The target is a retropepsin-like aspartic protease family protein from Streptomyces, possibly a single domain of it.

Target sequence: MPLDVVSRGGQTIAFVPVSINGKGPFRFVLDTGASSSAVDDDVARQLRLPRTGRRQPITGVVGTQQVPVVELHRWKVGTIRLAPADATVIDMRIQKGGPDIQGLLGSDVLSRFGSITVDYRHEVLRLPAD

The site surrounds the target's Asp31-Thr32-Gly33 loop. It also takes in a strand running from Ser115 to Asp119, a loop bearing Val61 and Val62, and a hydrophobic surface that includes Ile13, Ile90, Ile94 and Leu104. The binder is a 92-residue miniprotein with three helices and a strand that pairs with the target's.

Starting binder: DKEEKLLEKYEKVFEERKKKFEEKKKEVLNKPIKVKFGKNGKPFPDDDGYFEVSVLFRLFLFNTFEKLAKKRDFEKIKKLELIFEIFFSFLQ

Computed backbone of the complex, before any changes:
Amino acid sequence: MPLDVVSRGGQTIAFVPVSINGKGPFRFVLDTGASSSAVDDDVARQLRLPRTGRRQPITGVVGTQQVPVVELHRWKVGTIRLAPADATVIDMRIQKGGPDIQGLLGSDVLSRFGSITVDYRHEVLRLPAD
Amino acid sequence: DKEEKLLEKYEKVFEERKKKFEEKKKEVLNKPIKVKFGKNGKPFPDDDGYFEVSVLFRLFLFNTFEKLAKKRDFEKIKKLELIFEIFFSFLQ
């Protein structure tokens, strides 16, 4: 499936197309170093994603914040269906004029493929398609 | 004063980690990266692929922090901290 590799101002970032509940595509980043997935708060609100009623506590220098958790049931990367997952809701608009990051696919979801191949040069993500 | 502690914590950590990710950037842009997932959904420890996939996004976050720190935009730095603590906590 296609990756969208965007270079701007000496920075390079790659997106995959994710659809949720038949809407999108949304621009998600891949981070296999992350154990959980996330969605931007605008996307979660737009789609009225069901909240689990749980919040994930996140502790940093300024204290502990309670982050909402939503359910993702009908979602795809490209044309490939993803397993249902819980995702944290985070405001991902951290830089004006930067690329719109609408979510993050972590290893919680990506590991279910067993293996993945990311080819930034040819702008391709390969998943087991069988 | 919490704001100055926030800057001090992340400026030091990011300077060290950014160098590591910058060294990998050319490599990850020029070769396919295969990640095999082991038990519990974690990549195998002796496969650098899980780190290599993360390089571009994490460099974006480090560069974003530097821009926000220069502007002293603590509202946005706090939002960036959430992303770091959710996703970077196991990187030390």
């Amino acid at each position: 499936m296609p990756l969208d590799v965007v270079s701007r101002g000496g920075q390079t970032i790659a997106f995959v197309p994710v659809s949720i509940n038949g809407k999108g595509p949304f621009r998600f980043v891949l981070d296999t170093g992350a154990s959980s997935s996330a969605v931007d708060d605008d996307v979660a609100r737009q789609l009225r994603l069901p909240r689990t009623g749980r919040r994930q506590p996140i502790t940093g220098v300024v204290g502990t914040q309670q982050v909402p958790v939503v359910e993702l049931h009908r979602w795809k990367v490209g044309t490939i269906r993803l397993a249902p997952a819980d995702a944290t809701v985070i405001d991902m608009r951290i830089q004006k004029g930067g690329p719109d990051i609408q979510g993050l696919l972590g290893s919680d979801v990506l590991s279910r493929f067993g293996s993945i191949t990311v080819d930034y040069r040819h702008e391709v993500l390969r998943l087991p398609a069988d | 004063d919490k704001e100055e502690k926030l800057l001090e914590k992340y400026e030091k950590v990011f300077e060290e980690r950014k160098k590591k990710f910058e060294e990998k950037k050319k490599e990850v842009l020029n070769k396919p990266i295969k990640v095999k997932f082991g038990k519990n959904g974690k990549p195998f420890p002796d496969d650098d692929g899980y780190f290599e996939v993360s390089v571009l996004f994490r460099l974006f976050l480090f560069n974003t922090f530097e821009k926000l720190a220069k502007k002293r935009d603590f509202e946005k730095i706090k939002k960036l901290e959430l992303i770091f603590e959710i996703f970077f906590s196991f990187l030390q």

Each variant is compared with the template, the best design up to that point, and every mutation is in the binder. All structures and all shifts in binding are computed, and none has been checked by experiment.

## Variant 1: positions 34, 50 and 81

The mutations are Lys34 to Leu, Tyr50 to Phe and Glu81 to Asp. Lys34 grazes the target's strand, Tyr50 makes a backbone hydrogen bond to target Thr32, and Glu81 lies against target Gly60 while bonding to the Val61 backbone. Predicted affinity is about level, and the template stays.

Both hydrogen bonds survive. Phe50 adds contact with target Thr32 and Ser107, Asp81 gives up Gly60, and Leu34 remains marginal. The tyrosine hydroxyl appears dispensable.

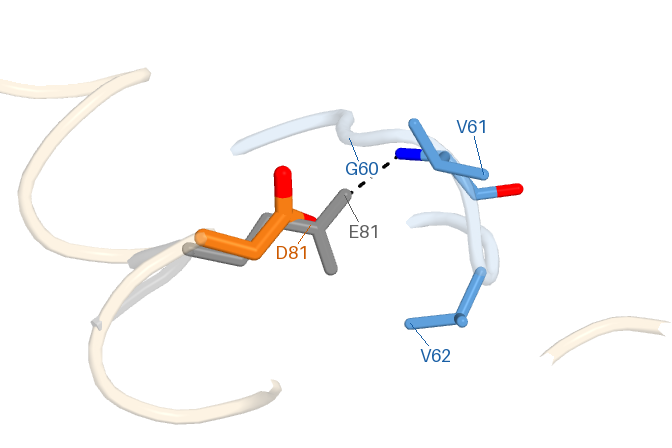
Binder Glu81 to Asp beside target Gly60, Val61 and Val62, with the old side chain gray, the new one orange and target residues blue. Only one of the repeated predictions is pictured each time, with dashes for its possible hydrogen bonds; the text goes by what most predictions agree on, which may be fewer bonds.

## Variant 2: positions 33, 49 and 68

This variant changes Ile33 to Leu, Gly49 to Asp and Leu68 to Asn. Ile33 pairs backbones with target Val118 and rests on Tyr120, while Gly49 and Leu68 only skim target Thr32 and Ile94, respectively. Together, the changes move predicted binding essentially nowhere.

Leu33 reproduces the isoleucine's contacts, plausibly because strand pairing depends on the main chain. Asp49 and Asn68 contribute little contact.

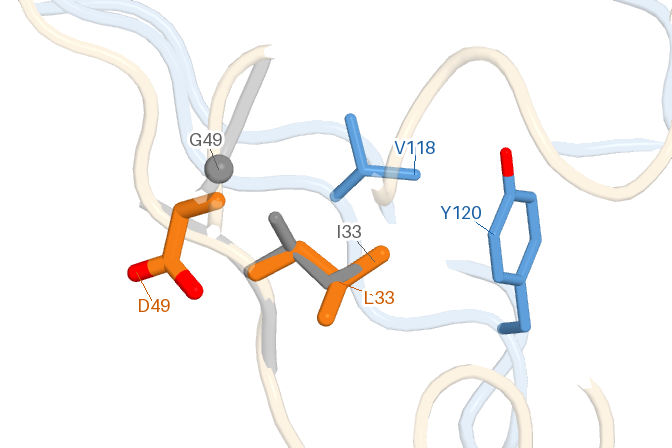
Binder Ile33 to Leu and Gly49 to Asp, with target Val118 and Tyr120.

## Variant 3: positions 6, 34, 36 and 54

Here the mutations are Leu6 to Tyr, Lys34 to Val, Lys36 to Asn and Ser54 to Lys. Leu6 touches target Val61, both lysines brush the target's strand, and Ser54 hydrogen-bonds to target Asp31 and the Gly33 backbone. With these applied, binding is expected to be reduced.

Tyr6 keeps its contact, and Val34 and Asn36 engage target Thr117 and Ser115, but Lys54 loses both of the serine's bonds. Despite its complementary charge, lysine may be too long to bond with Asp31 from so close.

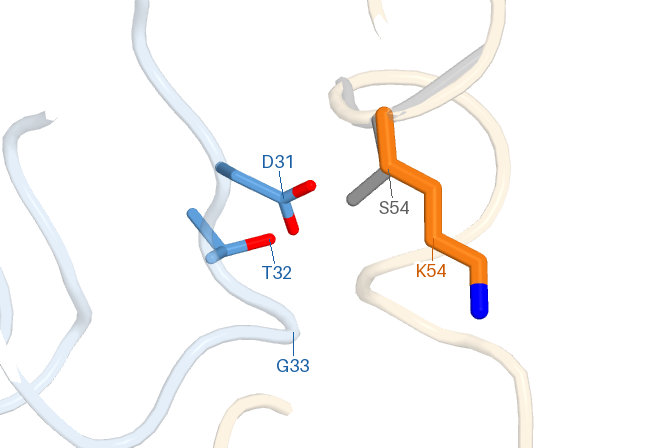
Binder Ser54 to Lys beside target Asp31, Thr32 and Gly33.

## Variant 4: positions 13, 50, 86 and 90

The substitutions are Val13 to Tyr, Tyr50 to Trp, Ile86 to Leu and Phe90 to Asn. Val13 has no stable partner, and Tyr50 bonds to target Thr32. Ile86 contacts target Ile58 and Ile90, and Phe90 covers target Gly33 and Ala34. The set seems to enhance predicted affinity and becomes the template.

Trp50 keeps the backbone bond and reaches target Gly33, while Leu86 adds target Thr88. Neither Tyr13 nor Asn90 holds a steady contact in this model. Broader packing may help, though no single mutation can be credited.

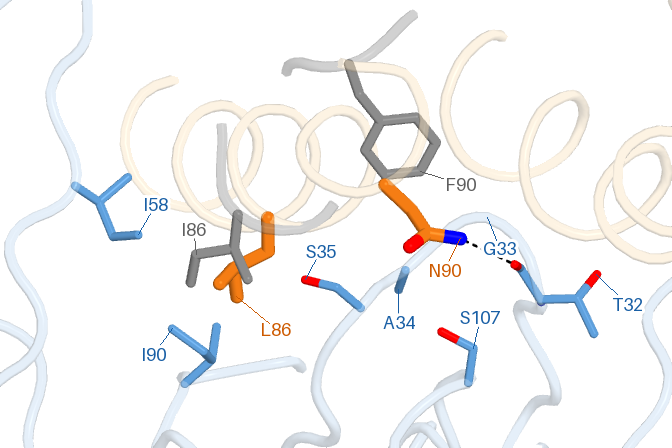
Binder Ile86 to Leu and Phe90 to Asn, with target Thr32 to Ser35, Ile58, Ile90 and Ser107.

## Variant 5: positions 2, 25 and 35

This variant carries Lys2 to Glu, Lys25 to Arg and Val35 to Leu. Lys2 is at the fringe of the target's valine loop, and Lys25 bonds to the target Gly10 backbone. Val35 sits against target Thr32 and Ile116, pairing backbones with the latter. The result is a predicted loss of affinity.

Glu2 loses touch, Arg25 switches to target Thr12, and Leu35 keeps the valine's contacts. These changes do not clearly explain the loss, although valine generally suits a strand better than leucine.

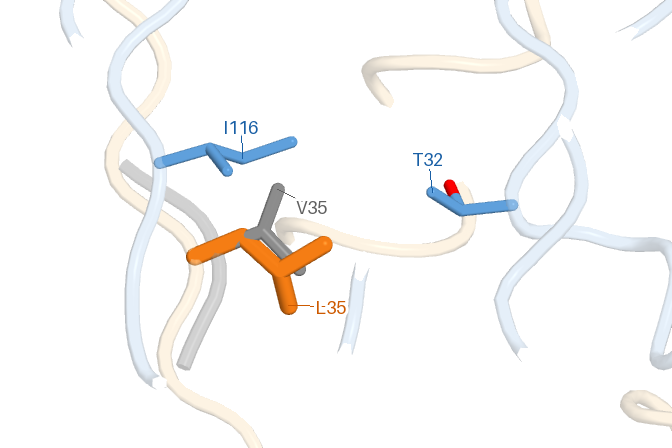
Binder Val35 to Leu beside target Thr32 and Ile116.

## Variant 6: positions 34, 58 and 91

The changes are Lys34 to Thr, Arg58 to Asn and Leu91 to Phe. Arg58 forms a salt bridge with target Asp31, whereas Lys34 and Leu91 lightly touch the target's strand and Gly33, respectively. In the model, these leave binding roughly where it was.

Thr34 hydrogen-bonds to target Thr117, while Asn58 and Phe91 find no lasting partner. Either the salt bridge matters little or new contacts offset its removal.

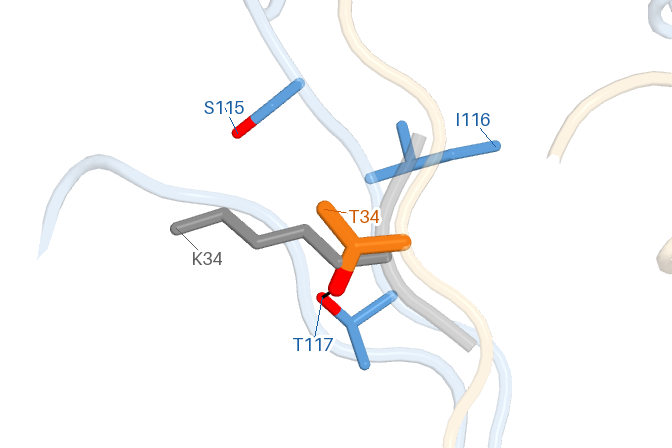
Binder Lys34 to Thr beside target Ser115, Ile116 and Thr117.

## Variant 7: positions 35, 53 and 90

Next come Val35 to Trp, Val53 to His and Asn90 to Ile. Val35 pairs with target Ile116, and Asn90 has no steady partner. Val53 nestles among target Leu30, Thr32 and Val118, with a backbone bond to Tyr120. With these mutations, computed binding is weakened.

Trp35 preserves the pairing and Ile90 stays unengaged, but His53 retains only target Thr32. Binder Phe37 and Trp50 also lose interactions with that threonine, suggesting that larger rings crowd this hydrophobic corner.

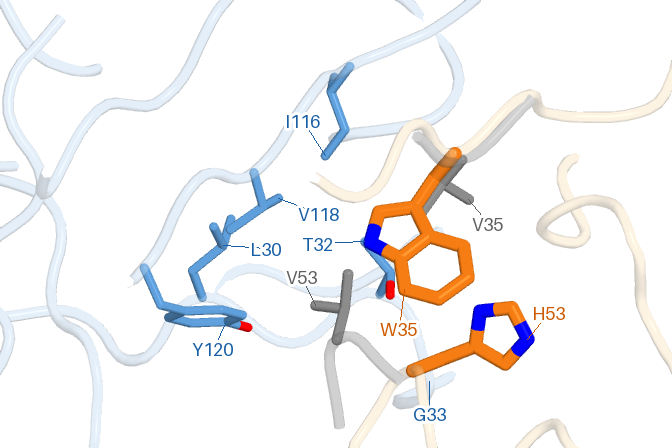
Binder Val35 to Trp and Val53 to His, with target Leu30, Thr32, Ile116, Val118 and Tyr120.

## Variant 8: positions 31, 78, 79 and 81

The mutations are Lys31 to Arg, Lys78 to Gln, Lys79 to Arg and Glu81 to Ser. Lys31 grazes target Val118, Lys78 and Glu81 meet the target's valine loop, and Lys79 forms a salt bridge with target Asp91. The combination seems to leave predicted affinity intact.

Gln78 bonds to the target backbone from Val61 to Gly63, and Arg79 adds a bond to the target Arg93 backbone. Ser81 keeps the Val61 bond, and Arg31 stays peripheral. Exposed hydrogen bonds may gain little because they merely replace bonds to water.

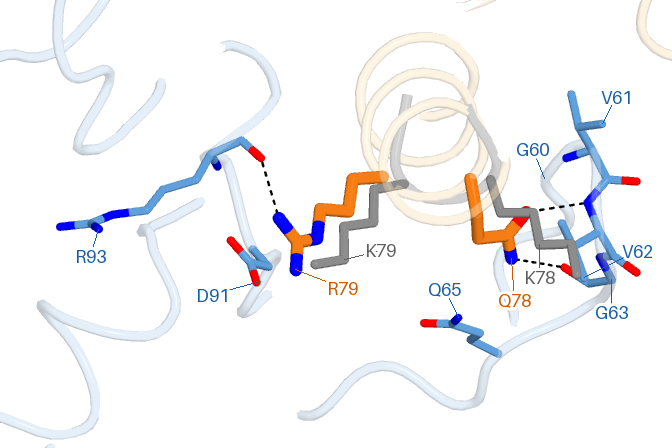
Binder Lys78 to Gln and Lys79 to Arg, with target Gly60 to Gly63, Asp91 and Arg93.

## Variant 9: positions 81, 87 and 88

This variant combines Glu81 to Asp, Phe87 to Ser and Phe88 to Met. Glu81 holds target Gly60 and Val61, Phe87 lies on target Ala34 and Leu104, and Phe88 has no stable contact. A gain in affinity is predicted, and all three are carried forward.

Ser87 hydrogen-bonds to target Asp31, while binder Arg58 loses its salt bridge there. Asp81 keeps the glutamate's contacts, and Met88 skims target Gly33. A small hydroxyl plausibly suits the carboxylate better than a phenyl ring, although the serine is not tested alone.

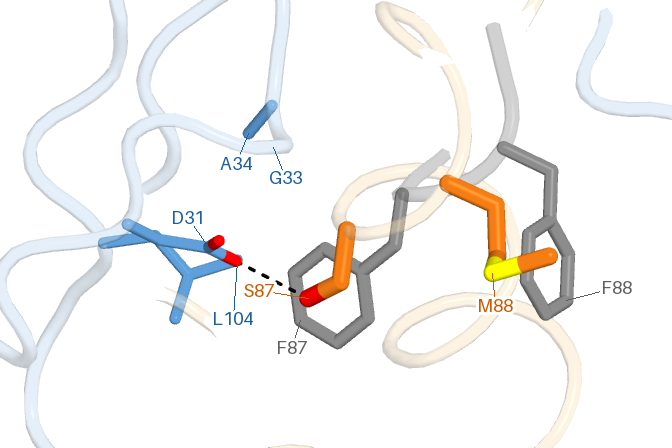
Binder Phe87 to Ser and Phe88 to Met, with target Asp31, Gly33, Ala34 and Leu104.

## Variant 10: positions 10, 81 and 88

The substitutions are Tyr10 to Leu, Asp81 to Val and Met88 to Leu. Tyr10 leans on target Val61, Asp81 bonds to that residue's backbone, and Met88 is near target Gly33. Overall, modelled binding hardly moves.

Leu10 and Leu88 touch the target only lightly, and Val81 trades the hydrogen bond for contact with target Val62. Binder Glu85 takes over bonding to Val61, which may compensate.

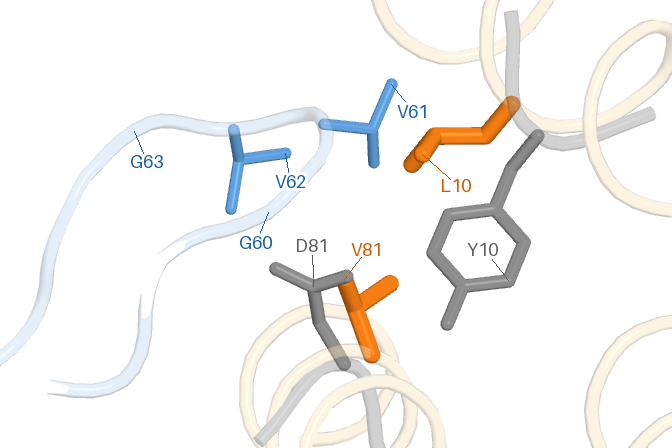
Binder Asp81 to Val and Tyr10 to Leu beside target Gly60 to Gly63.

## Variant 11: positions 56, 57, 61 and 87

Here the changes are Leu56 to Phe, Phe57 to Leu, Leu61 to Ile and Ser87 to Pro. Leu56 contacts target Thr12 and Tyr120, and Phe57 sits among target Ile13, Val29, Ile101 and Leu104. Leu61 brushes target Ile94, and Ser87 bonds to target Asp31. With these in place, binding is predicted to be sharply reduced.

The binder shifts position. Phe56 takes over part of the phenylalanine's former surface, Leu57 and Pro87 disengage, and Ile61 grazes target Val61. Removing an aromatic anchor and putting proline into a helix could each contribute.

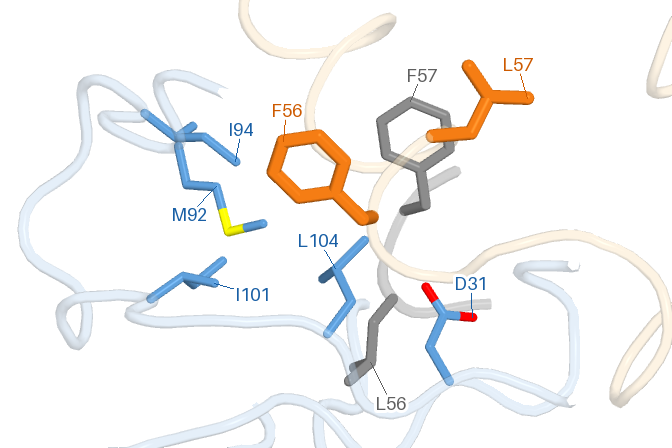
Binder Leu56 to Phe and Phe57 to Leu, with the old binder laid onto the new pose, near target Asp31, Met92, Ile94, Ile101 and Leu104.

## Variant 12: positions 34, 79 and 83

This variant has Lys34 to Arg, Lys79 to Leu and Ile83 to Leu. Lys34 borders the target's strand, Lys79 pairs with target Asp91, and Ile83 contacts target Met92 and Ile94. These seem to preserve computed affinity.

Leu79 exchanges the salt bridge for contact with target Ile94, Leu83 adds target Ile90, and Arg34 remains marginal. Hydrophobic contact may substitute for charge pairing at this edge.

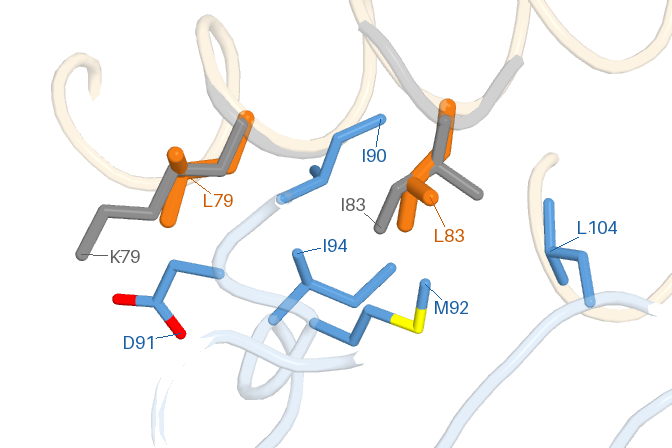
Binder Ile83 to Leu and Lys79 to Leu, with target Ile90, Asp91, Met92, Ile94 and Leu104.

## Variant 13: positions 33, 63 and 85

The mutations are Ile33 to Leu, Asn63 to Ser and Glu85 to Gln. Ile33 meets target Val118 and Tyr120, Asn63 rests on target Gln11, and Glu85 lies along target Thr59 and Gly60. Predicted affinity shows a gain, making this the template.

Leu33 adds side-chain packing against target Val118, Ser63 hydrogen-bonds to target Gln11, and Gln85 moves onto target Ile58, where a neutral amide may be more comfortable than a charge. Leu33 also appears in the neutral variant 2, so its share is uncertain.

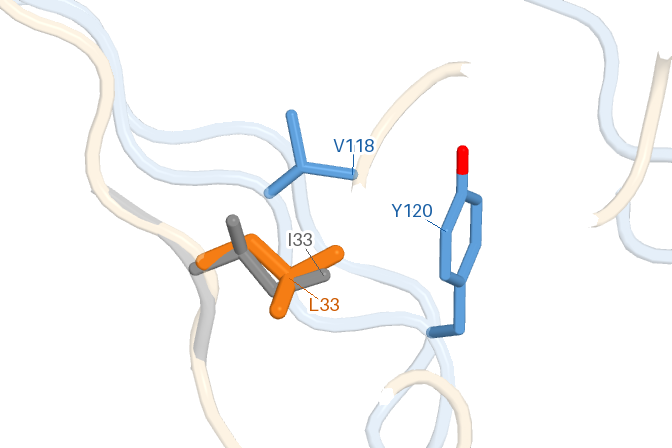
Binder Ile33 to Leu beside target Val118 and Tyr120.

## Variant 14: positions 34, 81, 87 and 90

The set comprises Lys34 to Thr, Asp81 to Glu, Ser87 to Gln and Asn90 to Phe. Lys34 skims the target's strand, Asp81 holds target Gly60 and Val61, and Ser87 bonds to target Asp31. In the current template, Asn90 hydrogen-bonds to target Ser107 and the backbone of Thr32, Gly33 and Ala34. The mutations push predicted binding downward.

Thr34 bonds to target Thr117, and Glu81 and Gln87 keep their predecessors' bonds, but Phe90 has no steady contact. Losing the asparagine's network is the likeliest cause.

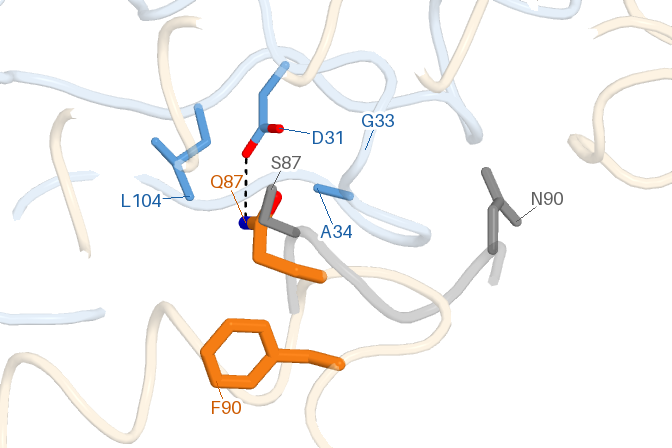
Binder Asn90 to Phe and Ser87 to Gln, with the old binder laid onto the new pose, near target Asp31, Gly33, Ala34 and Leu104.

## Variant 15: positions 58, 61, 81 and 90

The changes are Arg58 to Lys, Leu61 to Trp, Asp81 to His and Asn90 to Asp. Arg58 and Leu61 graze target Gly33 and Ile94, respectively, Asp81 meets the valine loop, and Asn90 bonds along the target's Asp31 loop. With these applied, binding is expected to be greatly reduced.

Lys58 and His81 preserve the old contacts, and Trp61 reaches target Ile94 and Ile101. Asp90 loses the bonds to target Thr32 and Ala34, and binder Ser54 loses its bonds too. A carboxylate cannot donate hydrogen bonds as an amide does and may repel target Asp31, though the bulky tryptophan could also contribute.

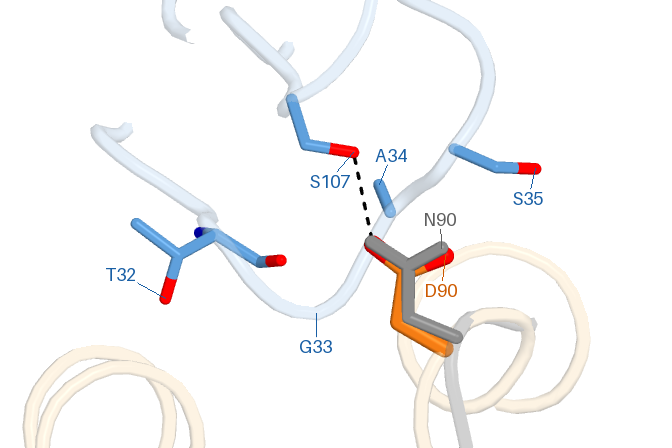
Binder Asn90 to Asp beside target Thr32 to Ser35 and Ser107.

## Variant 16: positions 6, 28 and 34

This variant carries Leu6 to Glu, Val28 to Ala and Lys34 to Thr. Leu6 contacts target Val62, while Val28 and Lys34 lightly touch target Tyr120 and the target's strand, respectively. The combination seems to diminish predicted affinity.

Thr34 again bonds to target Thr117, Ala28 stays marginal, and Glu6 places a charge against target Val62. That mismatch may be responsible, but binder Phe37, Val53 and Ser63 also lose interactions, leaving the cause unclear.

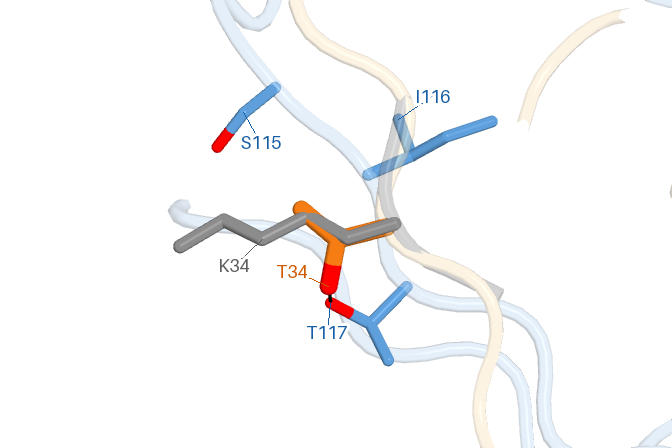
Binder Lys34 to Thr beside target Ser115, Ile116 and Thr117.

## Variant 17: positions 43, 56 and 87

The mutations are Pro43 to Thr, Leu56 to Trp and Ser87 to Tyr. Pro43 skims target Thr32 and Ser107, Leu56 rests on target Tyr120, and Ser87 bonds to target Asp31. The outcome is a predicted loss of affinity.

Thr43 loses contact, Trp56 turns to target Thr12, and Tyr87 lies on target Gly33 without the Asp31 bond. Both rings may be too large for their positions.

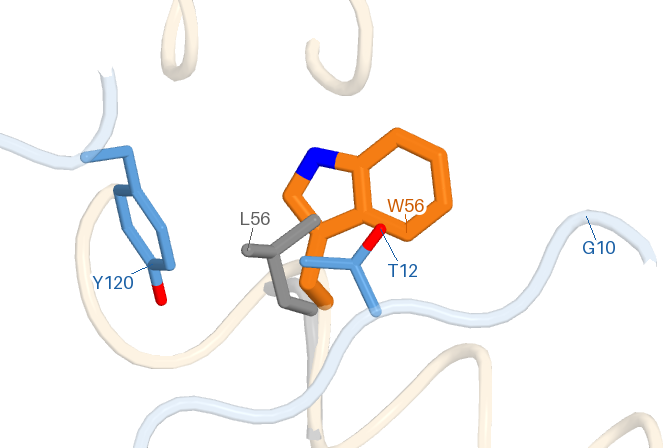
Binder Leu56 to Trp beside target Gly10, Thr12 and Tyr120.

## The resulting design

The best design is variant 13, which also inherits the mutations of variants 4 and 9. It is predicted to bind far better than the starting binder, with a confidently modelled interface.

Final binder: DKEEKLLEKYEKYFEERKKKFEEKKKEVLNKPLKVKFGKNGKPFPDDDGWFEVSVLFRLFLFSTFEKLAKKRDFEKIKKLDLIFQLSMSNLQ

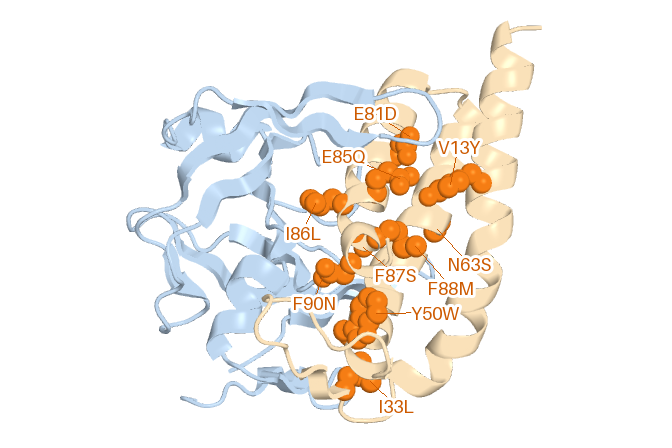
The final complex, with the target pale blue, the binder pale orange and side chains that differ from the start as orange spheres.

The predictions favor small, neutral hydrogen-bonding side chains around the target's Asp31 loop, namely binder Ser54, Ser87 and Asn90. Hydrophobic residues flank this polar center. Binder Phe57 and Phe60 cover the surface around target Ile13, while Leu82, Ile83 and Leu86 span target Ile58, Ile90 and Leu104. Compact aliphatic residues at binder positions 33, 35 and 53 suit the target's strand, with Phe37 and Trp50 beside target Thr32. Binder Leu6, Tyr10 and Tyr13 cover the valine loop, and positions 34, 79 and 81 tolerate varied chemistry.

Because mutations come in groups, the cautions are inferences. The predictions disfavor charge at binder positions 6, 54 and 90, larger side chains at 35, 53 and 56, loss of the ring at 57, and proline or an aromatic residue at 87. Extra hydrogen bonds at the rim bring no evident predicted gain when compared with keeping the polar center and its hydrophobic surround intact.